Client: Which surface of the bacterial arginine repressor does this minibinder cover?

The target sequence is MTKPKTISGKDTKTLIEALRMILQSNTVGTQEEIKLALEELGHEVNQSKISRLLRRLGAVKTTNERRQTIYTLPIDPAPPASKSIMSELITSIHTNESLIVIHTNPGSASLIGRLLDHHREPLMILGTVAGDDTVFIAPQSVKKIMKTLQLIQTFLAQMT

The starting binder is SYAAYVRQLKRDVERLLEEAIREVKSPKSRAFLELLLYILRETDPDEGDIRAIEVLTMAVLRRQ

Structure prediction before any mutation:
Amino acid sequence: MTKPKTISGKDTKTLIEALRMILQSNTVGTQEEIKLALEELGHEVNQSKISRLLRRLGAVKTTNERRQTIYTLPIDPAPPASKSIMSELITSIHTNESLIVIHTNPGSASLIGRLLDHHREPLMILGTVAGDDTVFIAPQSVKKIMKTLQLIQTFLAQMT
Amino acid sequence: SYAAYVRQLKRDVERLLEEAIREVKSPKSRAFLELLLYILRETDPDEGDIRAIEVLTMAVLRRQ
């Protein structure tokens, strides 16, 4: 099944965020691999567009722990070891303008959901659903979802 | 039995939390551990919840 392939000026921000996610995975080492990964996410781009975006983001080639050459983003220093203890359980936090999604280590999503539900009102959360490794968070207002995201990120970061 | 195993795990993690609460110096860390203890005692957690609580408790202790 082919995924939709649509690129426009409006979609440039979505494309850049998709590329950032791919580069942060530390799994792609060629522009063809990047192109294929973007196509899996529904973005059709040519190599010259990919090359320009890589330069815009400051991507560099480096070697991962498996001795493979990969593209990576050179500067965002890895969060210091003194960052929130939640990094022991949480692998990522994302939003798609309607929901906030937290990915966790296996088995940890229920606890994260419980912590957020305990503070639902000050975090502007309408509700949460936790699976094994994923928490879906419904914001009280989609118009203010970025505020809800900021509140959640601050809440999780202040847990020492 | 599995139920007995989970009960023993809960008791072990409860003891760990009580000890950690006595040992930590930071009021923020103590408040967080007290919230974990509340969840452990009052919300009928499953094995995954209990193990996640253990991981976080150990992380607090390592970072102080």

Consultant: Binder helices 2 and 3 cover a largely helical patch, where the target's nonpolar I85, M86, L89, L111 and L115 lie alongside its polar E88, S110, R114 and H118. All structures and outcomes here come from computer prediction, with no laboratory measurement behind them.

Client: What does V55->R do to the binder?

Consultant: V55, in helix 3, rests against target E88 and L89. The mutant ranks far worse than the start and has no reliable predicted placement. Arginine could in principle pair with E88, but is probably too long and polar to replace valine against L89.

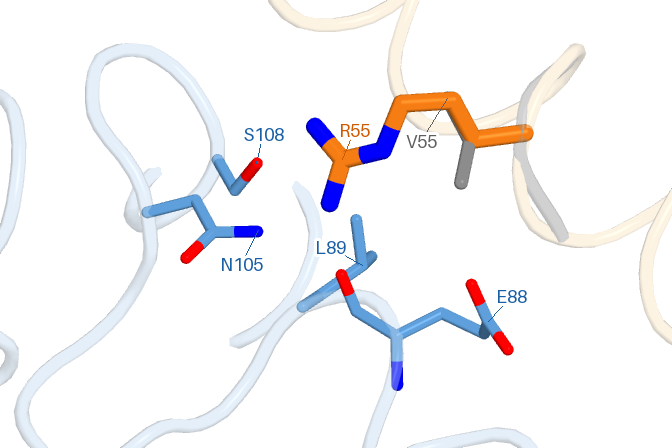
V55->R is overlaid on the earlier pose near target E88 and L89, with the old side chain gray, the new one orange and target residues blue. The close-ups each come from a single predicted structure, whose polar contacts are dashed; a bond that most other predictions lack is treated as absent in the text.

Client: What about A52->P/R63->L?

Consultant: Both are in helix 3. A52 nestles against target L89, S108 and L111, while R63 touches target I85, forms a salt bridge with E88 and hydrogen-bonds to the backbone of K83 and S84. The modelled interaction gets much weaker, leaving no dependable pose. Proline may distort the helix, and leucine cannot make arginine's polar bonds; either could be responsible.

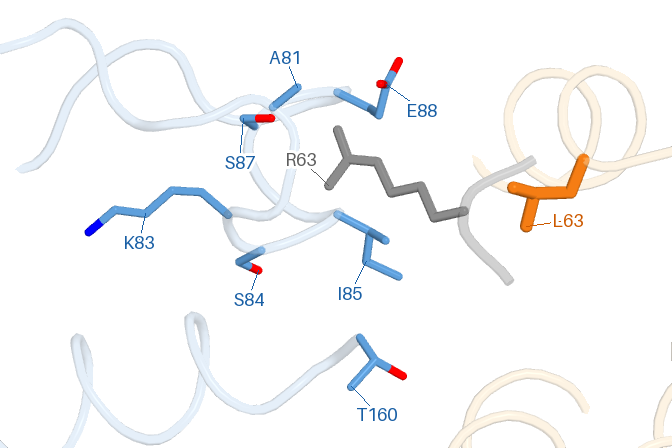
R63->L is laid onto the earlier pose beside target K83, S84, I85 and E88.

Client: And G48->N/A52->L?

Consultant: G48, also in helix 3, only grazes target G107, and A52 has its niche among target L89, S108 and L111. This pair is predicted to destabilize the complex greatly, and the binder's position becomes uncertain. Leucine may overfill the niche, though the asparagine could contribute.

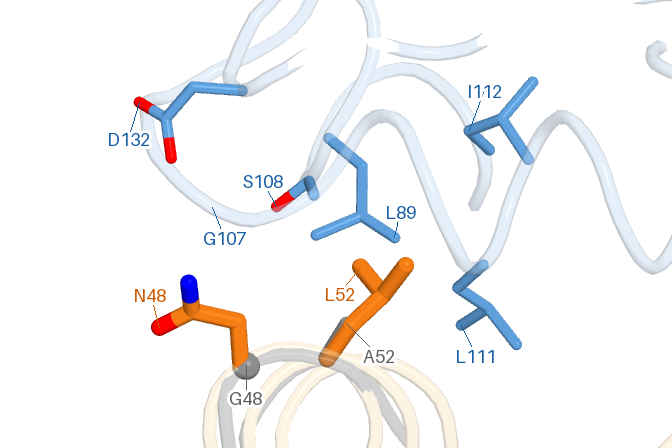
G48->N/A52->L is superimposed on the earlier pose near target L89, G107, S108 and L111.

Client: How does F32->M/T43->S fare?

Consultant: F32 in helix 2 lies against target I85, M86 and M159, and the binder's loop residue T43 hydrogen-bonds to target R114. The mutant ranks worse. Without a trustworthy pose, there are no new contacts to show which change is responsible.

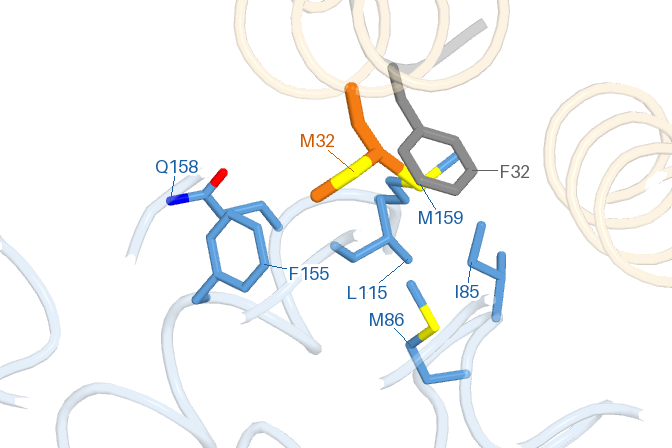
F32->M is shown with target I85, M86 and M159.

Client: What happens with T43->Q/I53->L?

Consultant: T43 bonds to target R114, and I53 in helix 3 leans on target L111. The ranking is essentially unchanged, so the start remains the best design so far. Q43 keeps the hydrogen bonding and L53 the packing, which probably explains the tolerance, although binder A52 loses target S108.

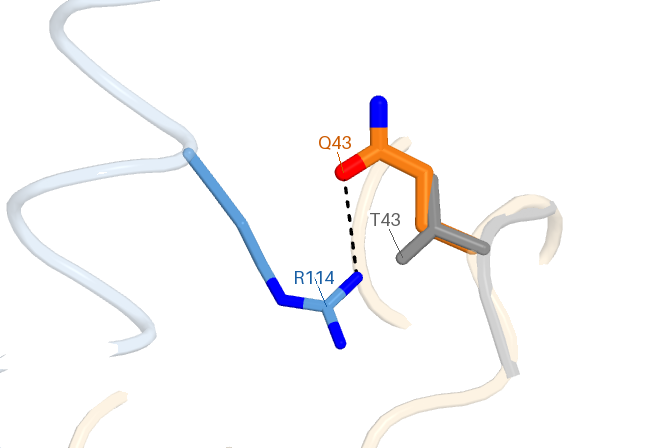
T43->Q appears beside target R114, with the old binder laid onto the new pose.

Client: And Q8->E/L35->E?

Consultant: Q8 in helix 1 has no consistent target contact, while L35 in helix 2 touches target L115 and H118. The modelled interaction gets much stronger, making this the best design so far, and both changes carry forward. E35 retains those contacts, reaches target H119 and hydrogen-bonds to both histidines, while binder A52 loses target S108. Glutamate plausibly suits this spot because its carbon stem can pack while its carboxylate accepts hydrogen bonds. E8 still has no steady partner, so E35 is the likelier cause, though it is not tested alone.

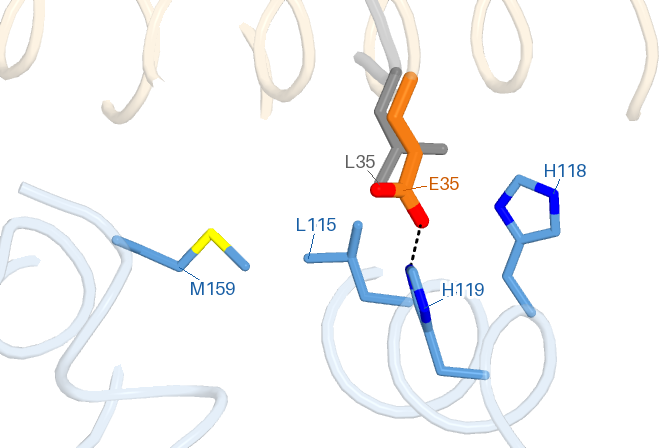
L35->E is shown among target L115, H118 and H119.

Client: What does R62->K/R63->L do?

Consultant: Both helix 3 arginines form salt bridges with target E88, and R63 also contacts target I85 and the K83 backbone. The mutant ranks far below the best design so far and cannot be placed with confidence. Lysine keeps its charge whereas leucine has none, which casts suspicion on position 63, but both mutants containing R63->L carry another change.

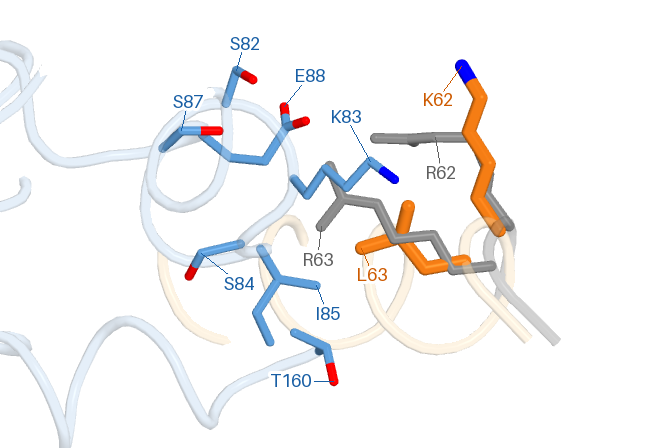
R62->K/R63->L is overlaid on the earlier pose near target K83, I85 and E88.

Client: How about K28->R/A52->E?

Consultant: K28 in helix 2 brushes target Q158, and A52 now sits against target L89 and L111. The modelled interaction gets weaker. In a shifted pose, R28 skims target Q158, M159 and T160, while E52 keeps L111 and hydrogen-bonds to S108 but leaves L89. Binder F32 and L36 gain contacts, but F32 loses target L115, E35 its packing on target H118, and D49 its bond to the target L111 backbone. Fitting glutamate into alanine's space may force the shift.

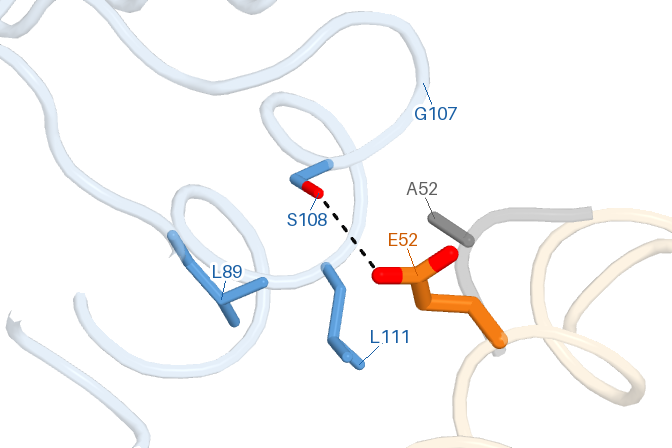
A52->E is shown with target L89, S108 and L111.

Client: And S29->D/V55->R?

Consultant: S29 in helix 2 has no regular target partner, and V55 touches target E88 and L89. The pair is predicted to destabilize the complex severely. D29 finds no steady contact, R55 merely grazes target S108, and the binder shifts, taking F32 off target I85 and L115 and A52 off L89. Since V55->R also does badly alone, it is the likely cause.

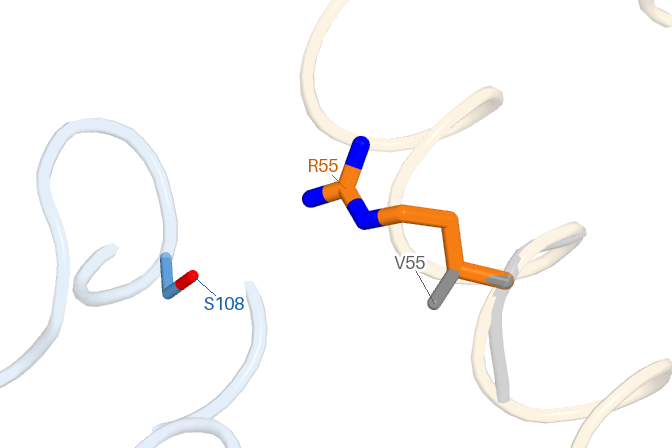
V55->R appears near target S108, with the old binder laid onto the new pose.

Client: What does I53->A do by itself?

Consultant: I53 in helix 3 presses against target L111. The mutant ranks better and becomes the best design so far. A53 hardly reaches L111, but binder L36 now meets that residue and A52 regains target S108. Binder T43 loses its backbone hydrogen bond with target R114, and A59 its contact with target E88. The smaller side chain may let its neighbours settle more comfortably around L111.

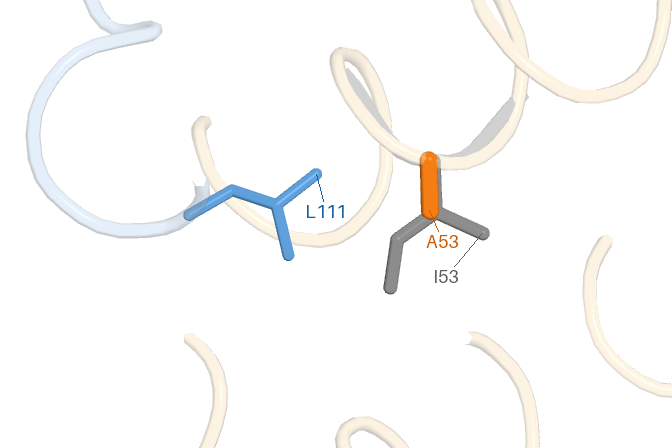
I53->A is shown next to target L111.

Client: What about I39->W/D49->E?

Consultant: I39 in helix 2 lies on target R114 and L115. D49 in helix 3 forms a salt bridge with R114 and hydrogen-bonds to target S110 and the L111 backbone. The modelled interaction weakens sharply. W39 touches L111 and R114, E49 holds only S110, binder E35 loses its packing on target L115 and H118, and F32 leaves target M86. Tryptophan's bulk may disturb helix 2, and the lost salt bridge may also matter.

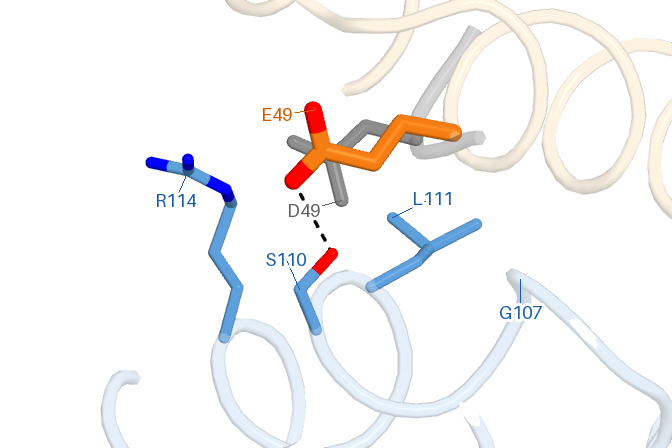
D49->E is shown with target S110, L111 and R114.

Client: And F32->W/A59->H?

Consultant: F32 contacts target I85, M86, L115 and M159, and A59 in helix 3 also meets I85. This mutant ranks far worse, with no credible pose. Enlarging both side chains around I85 could cause crowding, but their effects cannot be separated.

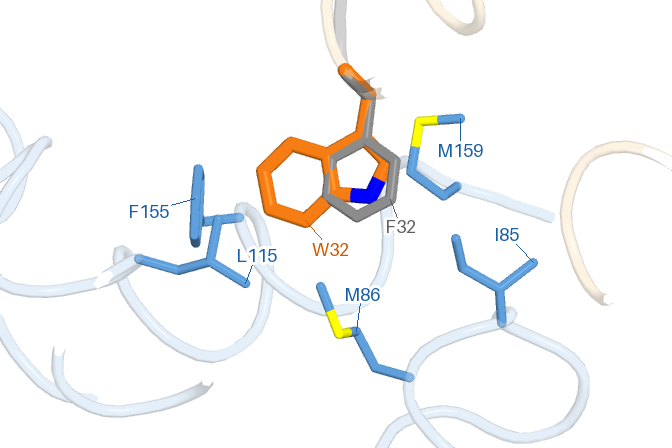
F32->W is laid onto the earlier pose among target I85, M86, L115 and M159.

Client: How does F32->I compare?

Consultant: It replaces the same ring, which spans target I85, M86, L115 and M159. The modelled interaction stays about as strong, and the change is not kept. I32 touches only M159, while binder A59 regains target E88 and R63 bonds to the target S82 backbone. Those gains may compensate, or the ring's broad packing may matter less than it appears to.

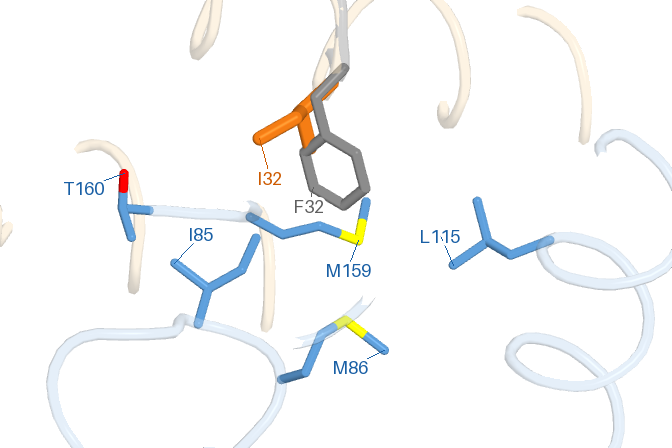
F32->I is shown with target I85, M86, L115 and M159.

Client: What happens with E35->A/L36->A?

Consultant: In helix 2, E35 touches target L115 and hydrogen-bonds to H118 and H119, while L36 rests on target L111. Trimming both is predicted to destabilize the complex greatly, and no reliable arrangement emerges. Alanine is probably too short to supply these contacts, though either loss might dominate.

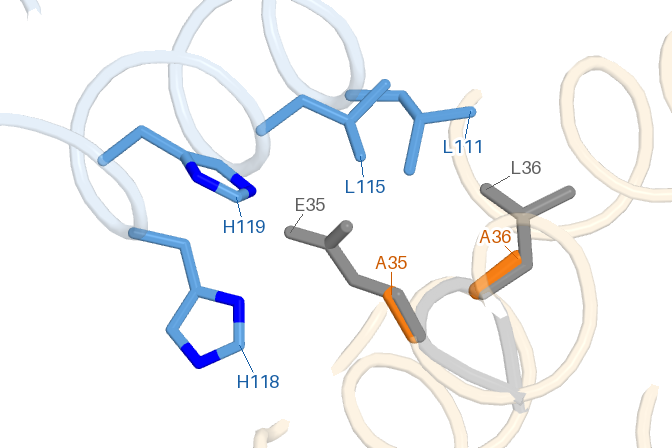
E35->A/L36->A is overlaid on the earlier pose near target L111, L115, H118 and H119.

Client: And I39->L?

Consultant: I39 sits against target R114 and L115. The mutant ranks about level, so isoleucine stays. L39 makes the same contacts, although binder L36 loses target L111. Similar size and nonpolar character probably make the isomers interchangeable here.

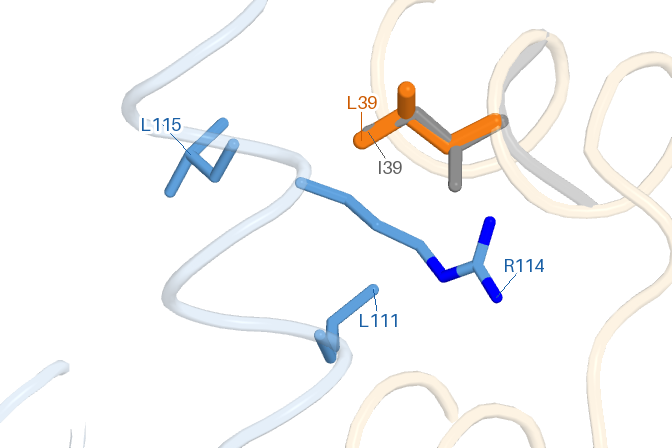
I39->L is shown beside target L111, R114 and L115.

Client: What about A53->S?

Consultant: A53 makes only glancing contact with target L111. The modelled interaction becomes far weaker, and the pose is uncertain. So slight a contact does not explain this. Isoleucine, leucine and alanine are all tolerated, so perhaps a hydroxyl is poorly accommodated here, or serine weakens helix 3.

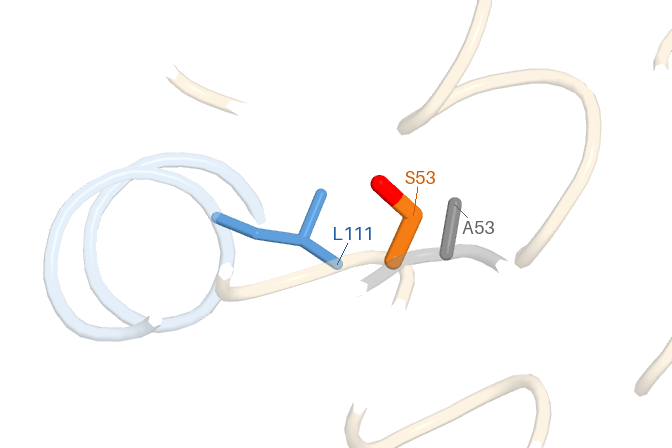
A53->S is superimposed on the earlier pose beside target L111.

Client: How does F32->H/D49->M fare?

Consultant: F32 touches target I85, M86, L115 and M159, while D49 makes polar bonds with target S110, L111 and R114. The pair is predicted to stabilize the complex and carries forward in the best design so far. H32 lies against target Q158 and M159 and hydrogen-bonds to the T160 backbone, as binder S29 now does too. M49 rests on S110 and L111. Binder A59 regains target E88, while T43 loses its hydrogen bond to R114. New bonds to the target's tail and nonpolar packing at L111 may outweigh the losses, but neither change can take sole credit.

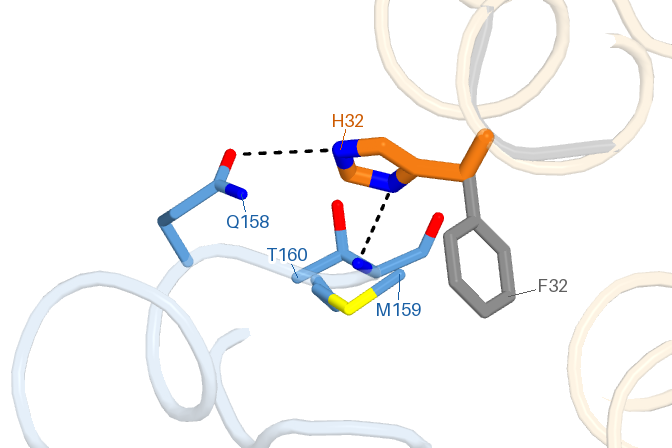
F32->H appears with target Q158, M159 and T160, with the old binder laid onto the new pose.

Client: And L56->Y?

Consultant: L56 in helix 3 fits against target I85, M86 and L89. The mutant ranks far worse. Y56 keeps I85 and M86 but trades L89 for target M159, and binder V55 and A59 both lose target E88. The larger ring probably pries this stretch of helix away.

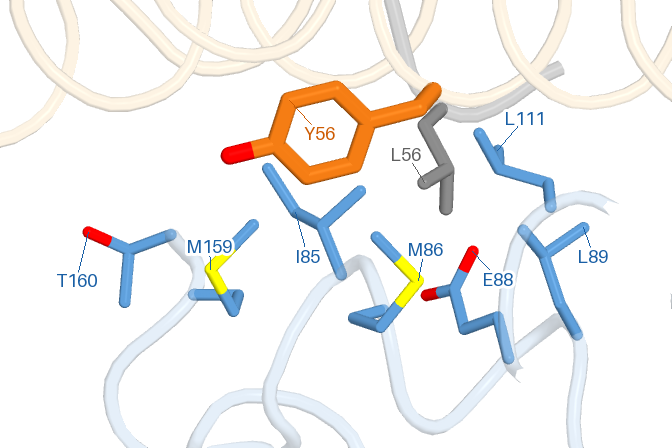
L56->Y is shown among target I85, M86, E88, L89 and M159.

Client: Which design is best overall?

Consultant: The one carrying Q8->E/F32->H/L35->E/D49->M/I53->A ranks far better than the start and has a confidently predicted interface.

Its sequence is SYAAYVRELKRDVERLLEEAIREVKSPKSRAHLEELLYILRETDPDEGMIRAAEVLTMAVLRRQ

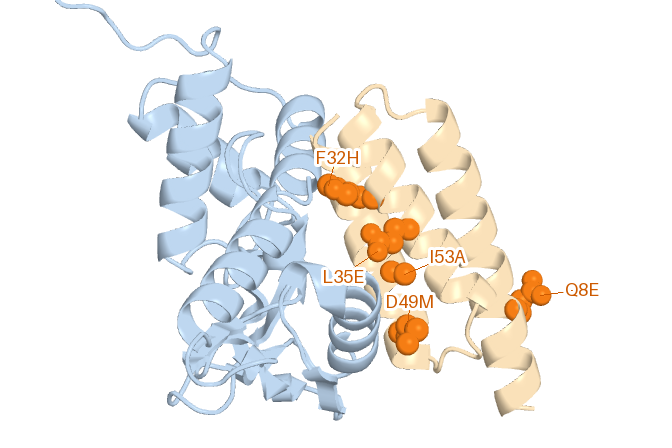
The whole final complex shows the target in pale blue, the binder in pale orange and the side chains that differ from the start as orange spheres.

Client: What does this target want from a binder?

Consultant: The predictions favor compact nonpolar side chains along helix 3, with binder A52, V55, L56, A59 and V60 covering target I85, M86, L89 and L111. They favor alanine at 53 and keeping R62 and R63 opposite target E88. On helix 2, they favor glutamate at 35 by target H118 and H119, leucine at 36 against L111, and isoleucine or leucine at 39 over R114 and L115. Histidine at 32, facing the target's tail, and methionine at 49, against target S110 and L111, are favored as a pair.

The clearest things to avoid are arginine at 55, tyrosine at 56 and serine at 53. With less certainty, because the changes come in pairs, the predictions also discourage replacing A52 or R63, trimming E35 and L36 together, and putting tryptophan at 32 or 39.